User: The target is dTDP-4-dehydrorhamnose 3,5-epimerase.

Target sequence: MEFIPTAIPDVVLIVPRVFGDDRGFFLETYRQDVFEAACGPVNFVQDNHSGSRQGTLRGLHYQLRQAQGKLVRAVVGEIFDVAVDIRQGSPTFGRWVGARLSAENKHQLWVPAGFAHGFYVLSAWAEVFYKASNYYFPEWERGIRWDDPAIGIAWPLAEGGTPLLSEKDQRNPSLAEAETYPIGWNSEEEE

Starting minibinder: MTVEEQIKEHLESRKRIYGGEPKLVSLSPLNDDSDEYVFAYIVPVKVNGKDVEIWENKRIKKQ

The predicted pose of the binder on its target:
Amino acid sequence: MEFIPTAIPDVVLIVPRVFGDDRGFFLETYRQDVFEAACGPVNFVQDNHSGSRQGTLRGLHYQLRQAQGKLVRAVVGEIFDVAVDIRQGSPTFGRWVGARLSAENKHQLWVPAGFAHGFYVLSAWAEVFYKASNYYFPEWERGIRWDDPAIGIAWPLAEGGTPLLSEKDQRNPSLAEAETYPIGWNSEEEE
Amino acid sequence: MTVEEQIKEHLESRKRIYGGEPKLVSLSPLNDDSDEYVFAYIVPVKVNGKDVEIWENKRIKKQ
């Protein structure tokens, strides 16, 4: 299992080892020992699974209190997965990293607490699975607009296409307007 | 330094770290009146002999 640091060092691209033969494949999708050695200690408490059709964009999402780290993979199809640093005072505040995650490539993206998360569905259908480091608390759920020019995410949108968004995701504030993690915040304090 | 020179310098530094040739994807102003720009690029990283692509960005200021 390879852990590849990105330009935002806390965000890690993970390439599992895949064993295969003429019957199929096997891989370990999560090992606590090697994950914590590369990414730091994390207590995963909830696993989530979603399905979405081509052109769906979900995000950018985070939980302002009870912050969530997310270990993301695609179990069916392919997505473009994005992490945006929204920690005030961070040297990478407002920057992002993206990766293609697919059932075929088996790659994962570690999106730590302190980051907003989103994805865009590239295949006809995609199913996204992620491990979360905190439970879902709807009163603390927040969003940031997917197309904020100050963030400048290079979504690989279909030619001439507008992404399919929930009503909630259509109404997200810009980064400048959003509630984000204050200077000095860290996930251990959970304030 | 010009925007173009800053982009070139940054992409060369990413190439030195990962070895693969980065590809510029987009360049846009941060806002209408800003002398700051955001550019996005793809970095190919070799993992077990295959290229793995990471999409990154950086802000730069027009000189």

All structures and effects of sequence changes here are computed predictions, not measurements.

Does the binder mutant with Arg14Tyr, Tyr41Gln, Glu53Ser and Lys58Arg show enhanced affinity over the starting parent?

Reply: No, predicted affinity is diminished. Positions 14, 41 and 53 lose their target contacts, and the binder's hydrogen bonds to the backbone of target Pro5 and Ala7 disappear. Binder Arg58 also brings positive charge near target Arg95. Any of these could contribute.

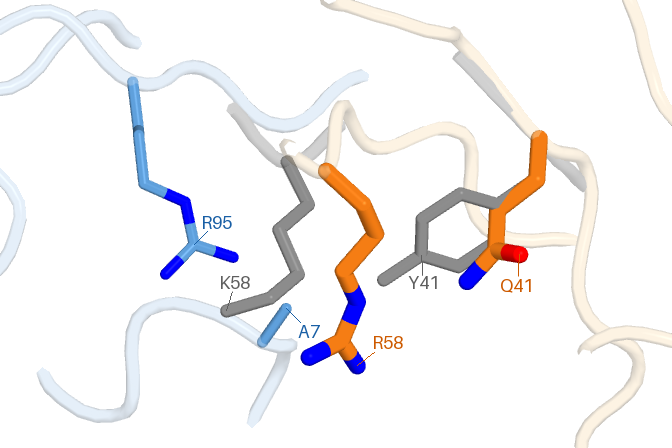
Lys58Arg and Tyr41Gln near target Ala7 and Arg95, with old side chains gray, new ones orange and target residues blue. Throughout, dashed lines are the polar contacts of just the one model drawn; only those that persist from model to model count as bonds in the text.

User: What is the effect of Val25Trp with Val38Phe on binding?

Reply: Strongly negative, as modelled. Binder Val38 grazes the target's Pro149 to Gly152 loop, whereas Phe38 presses against Gly152, and binder Asn57 stops packing against target Arg95. Position 25 only brushes target Ala154 either way. Bulk at 38 may disturb the fit, though neither swap is isolated.

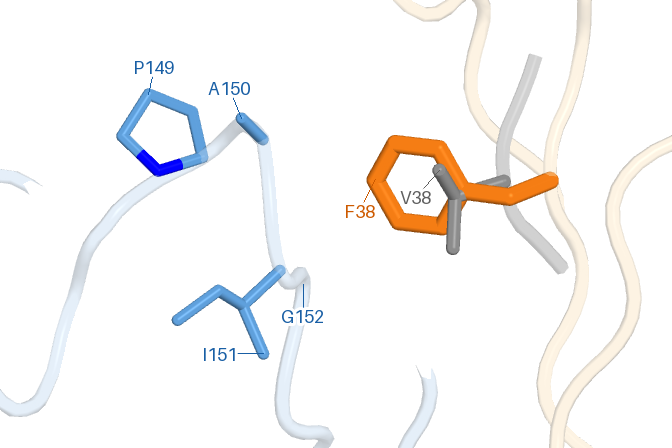
Val38Phe beside target Pro149 to Gly152.

User: Which binds more tightly, the Val38Ser mutant or the parent?

Reply: The mutant, by prediction, so it becomes the parent. Ser38 only skims target Ile151, but binder Asn57 gains a hydrogen bond to that residue's backbone. A small polar side chain may suit this loop's backbone better than branched, greasy valine.

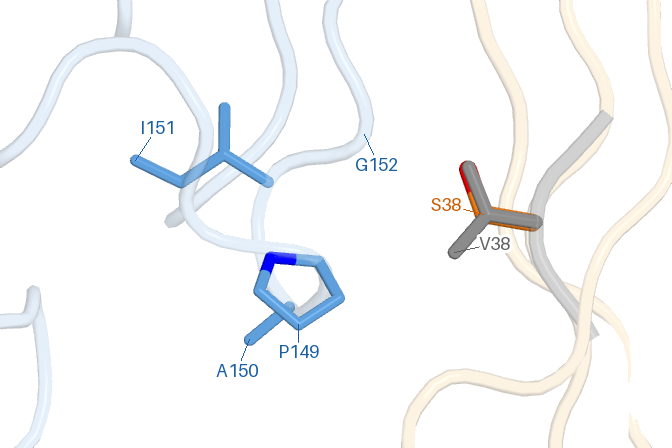
Val38Ser beside target Pro149 to Gly152.

User: Evaluate the effect of Asn48Asp, Trp55Phe, Glu56Gln and Arg59Tyr on affinity.

Reply: Predicted affinity increases, and all four carry forward. Phe55 keeps tryptophan's packing against target Phe80, Trp96 and Gly98 and its backbone bond to Gly98, while releasing Ala99 and Arg100. Gln56 holds target Ala7 as glutamate does. Tyr59 trades a hydrogen bond to the backbone of target Phe93 for one to Gly94 and adds packing against Arg95.

Removing a positive charge beside target Arg95 may help, but no swap can be credited alone. The gain comes despite binder Asp48 lying near the similarly charged target Glu2, and despite lost contacts from binder Arg14 and Tyr18.

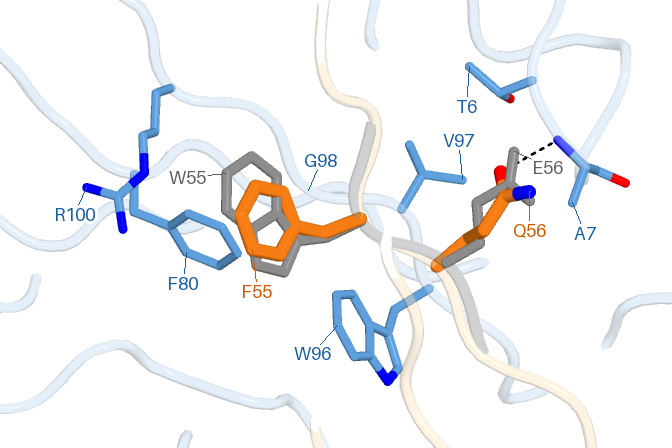
Trp55Phe and Glu56Gln with target Ala7, Phe80, Trp96 and Gly98.

User: After Ser38Ala, does binding go down?

Reply: Yes, predicted binding drops, so serine stays. Its light touch on target Ile151 and Gly152 vanishes with the hydroxyl, suggesting that smallness alone is not enough.

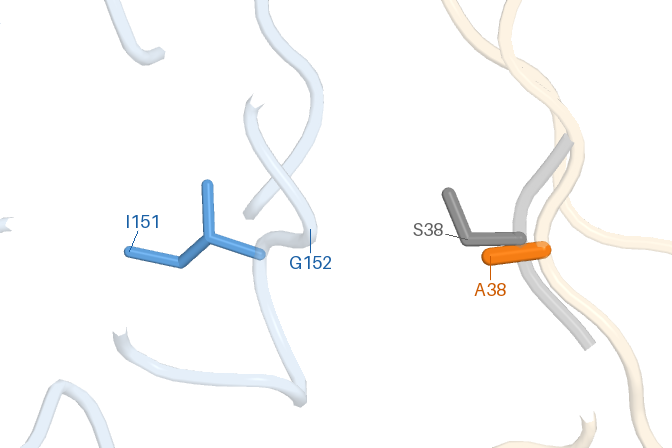
Ser38Ala near target Ile151 and Gly152.

User: Would you expect Lys58Phe to help the binder engage the target?

Reply: No, modelled engagement seems unaffected, and the parent stands. The ring rests against target Arg95, which lysine hardly reaches, while binder Val52 loses contact with target Leu13. The two effects may cancel.

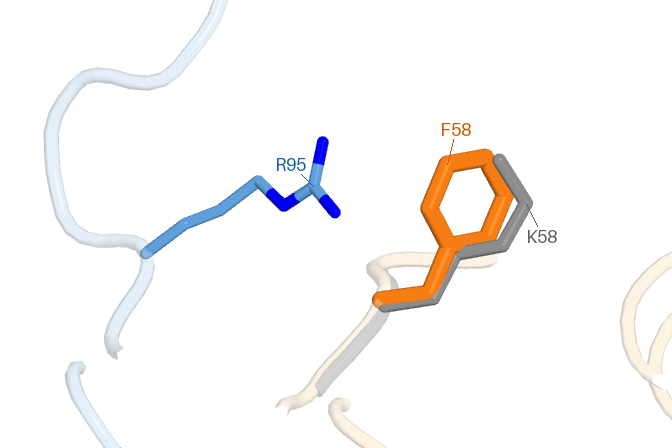
Lys58Phe beside target Arg95.

User: Does combining Leu30Ile, Gln56Glu, Lys58Phe and Tyr59Arg enhance affinity?

Reply: No, computed affinity is comparable, so none is kept. Ile30 adds a backbone hydrogen bond with target Ala150, Glu56 retains target Ala7, and Phe58 picks up the packing against target Arg95 that position 59 gives up. Binder Arg14 and Tyr18 regain their contacts while Val52 loses one, so extra contacts need not mean a net gain.

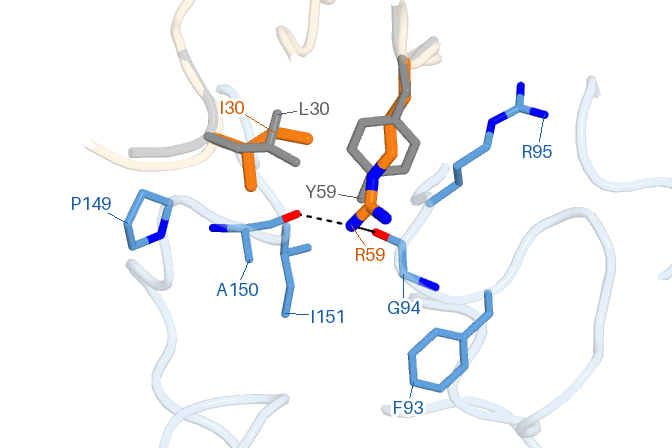
Tyr59Arg and Leu30Ile with target Gly94, Arg95 and Ala150.

User: In brief, how do Leu30Arg and Asn57Tyr affect binding?

Reply: Very negatively, in the prediction. The parent's Leu30 lies against target Ala150, and its Asn57 hydrogen-bonds to target Arg95 and Trp96. The mutant cannot be placed reliably, so crowding by tyrosine or an ill-suited charge on arginine is only a guess.

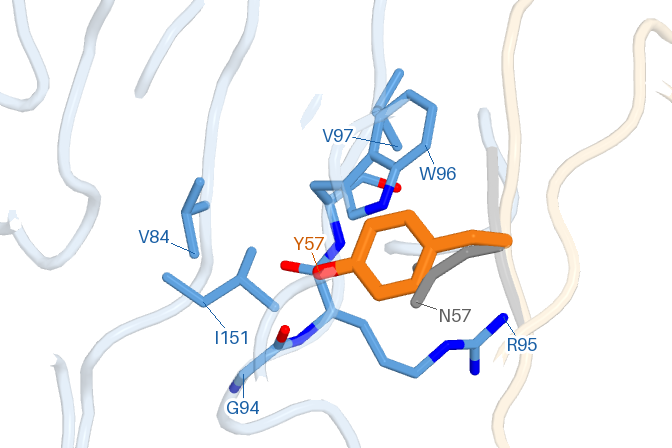
Asn57Tyr laid onto the parent's pose, near target Arg95, Trp96 and Ile151.

User: Compare the parent with a mutant carrying Ala40Ile, Val45Ile, Val47Leu and Val52Gly: which binds more tightly?

Reply: The parent, by a wide predicted margin. Its Ala40 meets target Trp96, and the three valines cover a largely hydrophobic patch including target Ile4, Leu13 and Val15. The mutant has no dependable placement. Enlarging three side chains and deleting another may spoil the fit, and glycine could also loosen the strand.

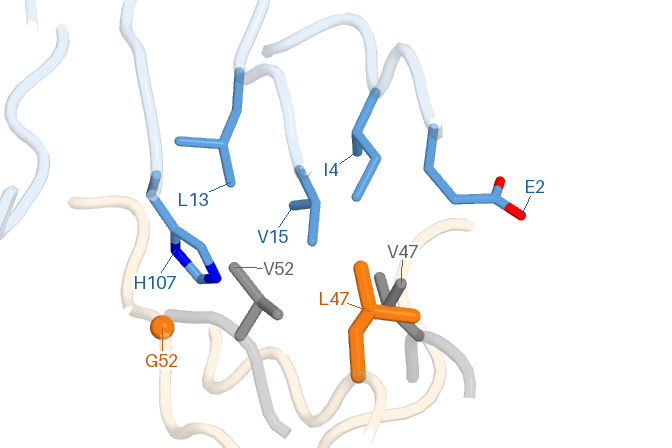
Val47Leu and Val52Gly with target Ile4, Leu13, Val15 and His107.

User: Evaluate Asn57Trp on its own.

Reply: Predicted affinity decreases sharply, and no clear binding arrangement emerges. The small amide of binder Asn57 hydrogen-bonds to the backbone of target Trp96. A large ring probably cannot reproduce that geometry, which also fits the mutant containing Asn57Tyr.

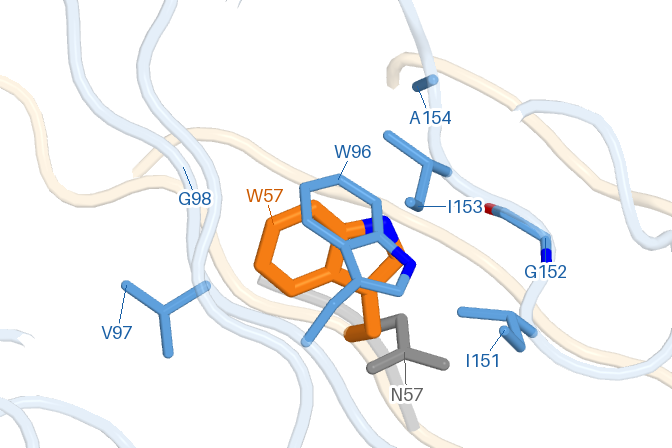
Asn57Trp overlaid on the parent's pose, near target Trp96 and Ile151.

User: With Val25Leu, Phe39Val, Gln56Arg and Tyr59Phe, does binding fall?

Reply: Yes, it is predicted to fall steeply, leaving the new contacts uncertain. In the parent, Gln56 hydrogen-bonds to target Ala7 and Tyr59 to target Gly94 and Ala150; arginine alters the first side chain's reach and charge, and phenylalanine lacks the second's hydroxyl. Binder Val25 and Phe39 make little or no target contact but might support the fold.

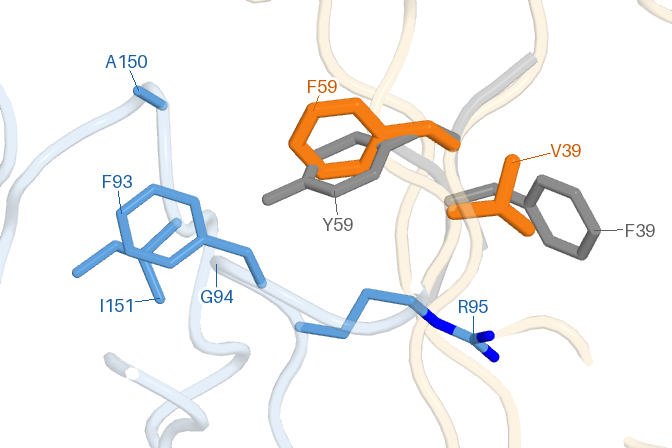
Tyr59Phe and Phe39Val laid onto the parent's pose, with target Gly94, Arg95 and Ala150.

User: Should Gln56Trp help engagement?

Reply: No, it is expected to hinder it severely. Glutamine and glutamate both pack against target Ala7 and hydrogen-bond to its backbone, whereas this mutant finds no convincing position. The site seems to prefer a polar side chain of their size.

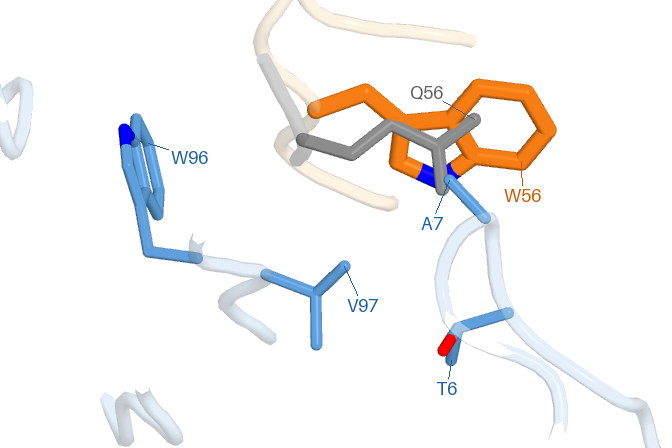
Gln56Trp near target Thr6, Ala7 and Trp96.

User: Does Ser38Leu with Ile54Gln show enhanced affinity over the parent?

Reply: No, predicted affinity is greatly diminished, and how the mutant sits is unclear. Binder Ile54 nestles against target Thr6 and Leu13, where a polar amide may be costly to bury. Leu38 also adds bulk where serine skims the target loop, so either could be responsible.

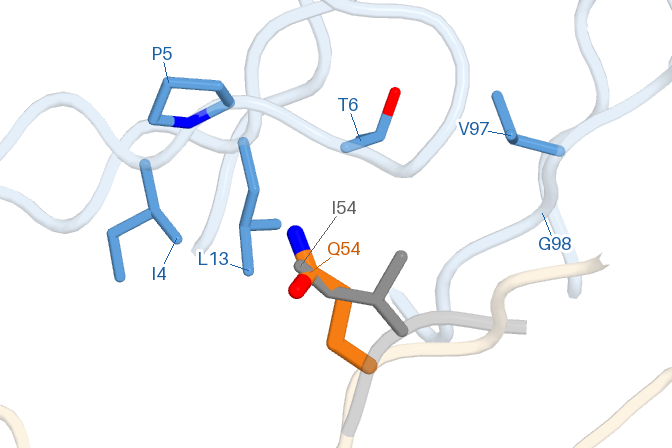
Ile54Gln near target Thr6 and Leu13.

User: What is the effect of Leu30Ile with Asp32Pro?

Reply: Positive, as predicted, and this mutant becomes the parent. Ile30 keeps leucine's packing against target Ala150 and adds a backbone-to-backbone hydrogen bond there, while binder Ser38 now bonds to the backbone of target Ile151. Position 32 has no lasting target contact before or after, though proline may stiffen the binder's loop. Leu30Ile also appears in an earlier neutral mutant, so it cannot claim the gain alone.

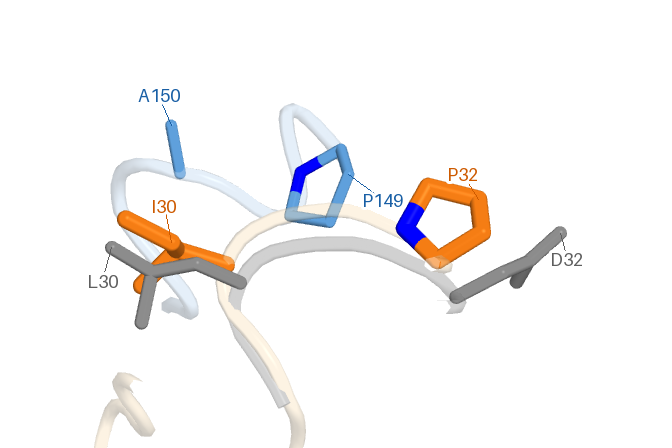
Leu30Ile and Asp32Pro with target Pro149 and Ala150.

User: Which binds more tightly, this parent or its mutant with Ser26His, Ser38Glu, Phe55Ile and Lys58Arg?

Reply: The parent is predicted to, by far. The mutant's contacts are unresolved, but it gives up the Ser38 hydroxyl by target Ile151 and the Phe55 ring against target Phe80 and Trp96. Those seem likelier causes than the swaps at 26 and 58, which scarcely meet the target in the parent.

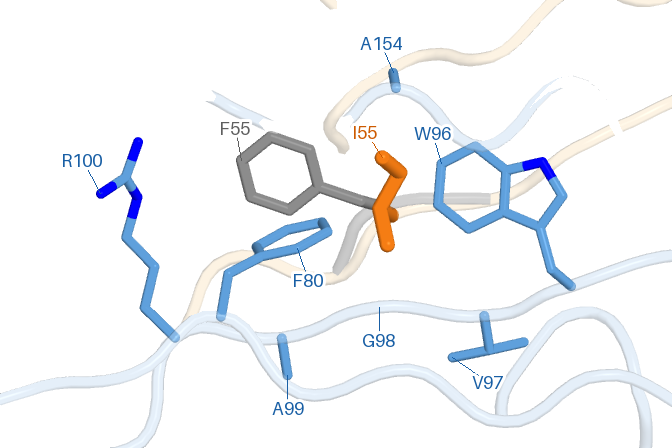
Phe55Ile overlaid on the parent's pose, with target Phe80, Trp96 and Gly98.

User: Evaluate Ser38Ala together with Lys50Arg.

Reply: Computed affinity decreases. Ala38 merely grazes the target loop, and both it and binder Asn57 lack the parent's hydrogen bonds to target Ile151. Position 50 makes no consistent contact either way, which points to the missing hydroxyl.

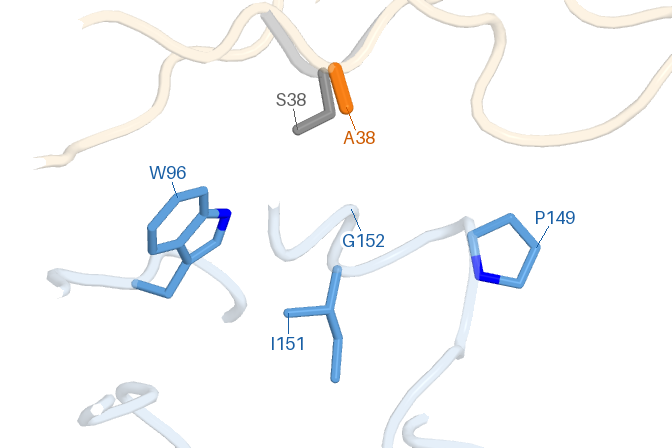
Ser38Ala with target Pro149, Ile151 and Gly152.

User: Does binding go down after Ser38... rather, after Ile30Tyr and Val52Thr?

Reply: Yes, modelled binding drops a long way, with no trustworthy structure for the complex. Tyrosine may be too large for Ile30's place against target Ala150, and threonine adds polarity where Val52 meets target Leu13 and His107. Their effects cannot be separated.

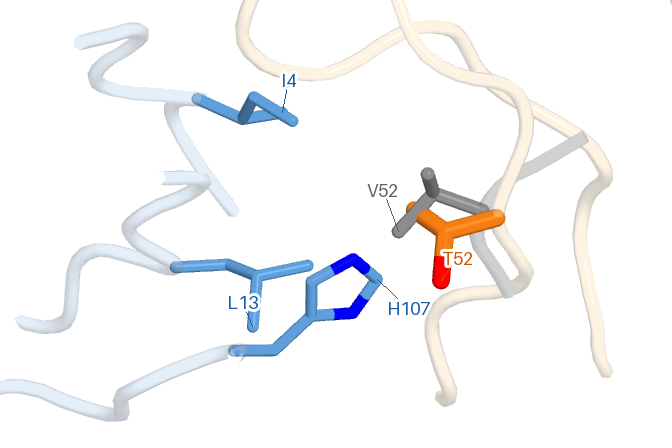
Val52Thr laid onto the parent's pose, near target Leu13 and His107.

User: Would you expect Ser38Ala with Lys58Phe to help?

Reply: No, the pair is predicted to hinder engagement, so the parent stays. Phe58, like lysine, only brushes target Arg95, while Ala38 loses the hydrogen bond to target Ile151, again the likely cost.

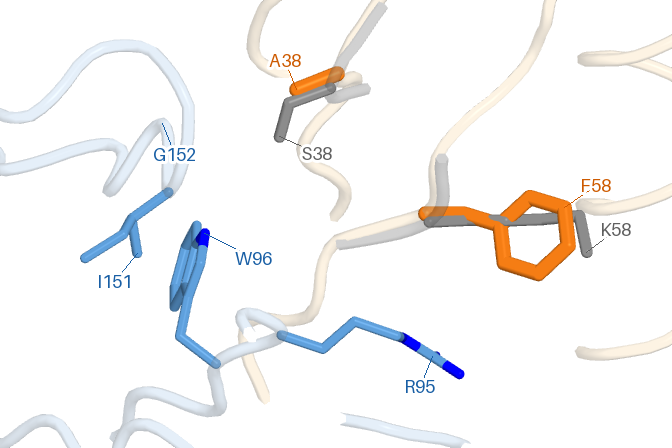
Ser38Ala and Lys58Phe with target Arg95 and Ile151.

User: Which design is best overall, and what does this target want?

Reply: The best carries Leu30Ile, Asp32Pro, Val38Ser, Asn48Asp, Trp55Phe, Glu56Gln and Arg59Tyr. It is predicted to bind far better than the start, with a confidently modelled interface.

Its sequence: MTVEEQIKEHLESRKRIYGGEPKLVSLSPINPDSDEYSFAYIVPVKVDGKDVEIFQNKYIKKQ

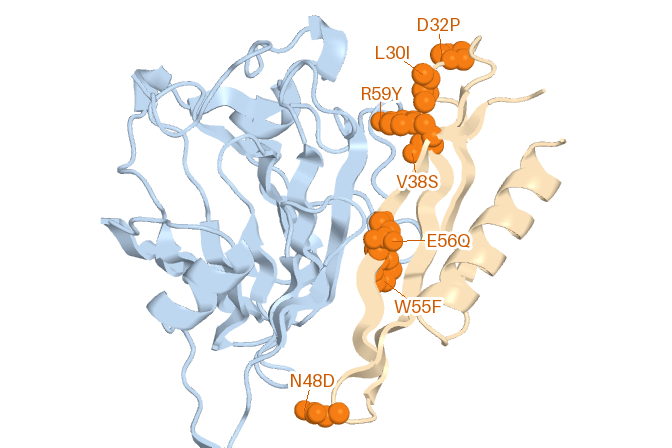
The whole final complex, with the target pale blue, the binder pale orange and side chains that differ from the start as orange spheres.

The predictions favor a binder strand that hydrogen-bonds along target Gly94 to Gly98. On it, they favor an aromatic ring at 55 against target Phe80 and Trp96, glutamine or glutamate at 56 for target Ala7, and asparagine at 57 to bridge target Trp96 and Ile151. Tyrosine serves at 59, where arginine also reaches the target backbone.

The target's Ala150 and Ile151 are best met by serine at binder position 38, along with the Ile30 and Pro32 pair. Modest nonpolar side chains complete the interface: binder Ala40 on target Trp96, and binder Val45, Val47, Val52 and Ile54 over the patch around target Ile4, Leu13 and Val15.

The predictions disfavor tryptophan at binder 56 or 57 and losing the hydroxyl at 38. Less certainly, since those swaps come in groups, they also disfavor arginine or tyrosine at 30, bulk at 38, removing the ring at 55, and resizing the nonpolar contacts or making them polar.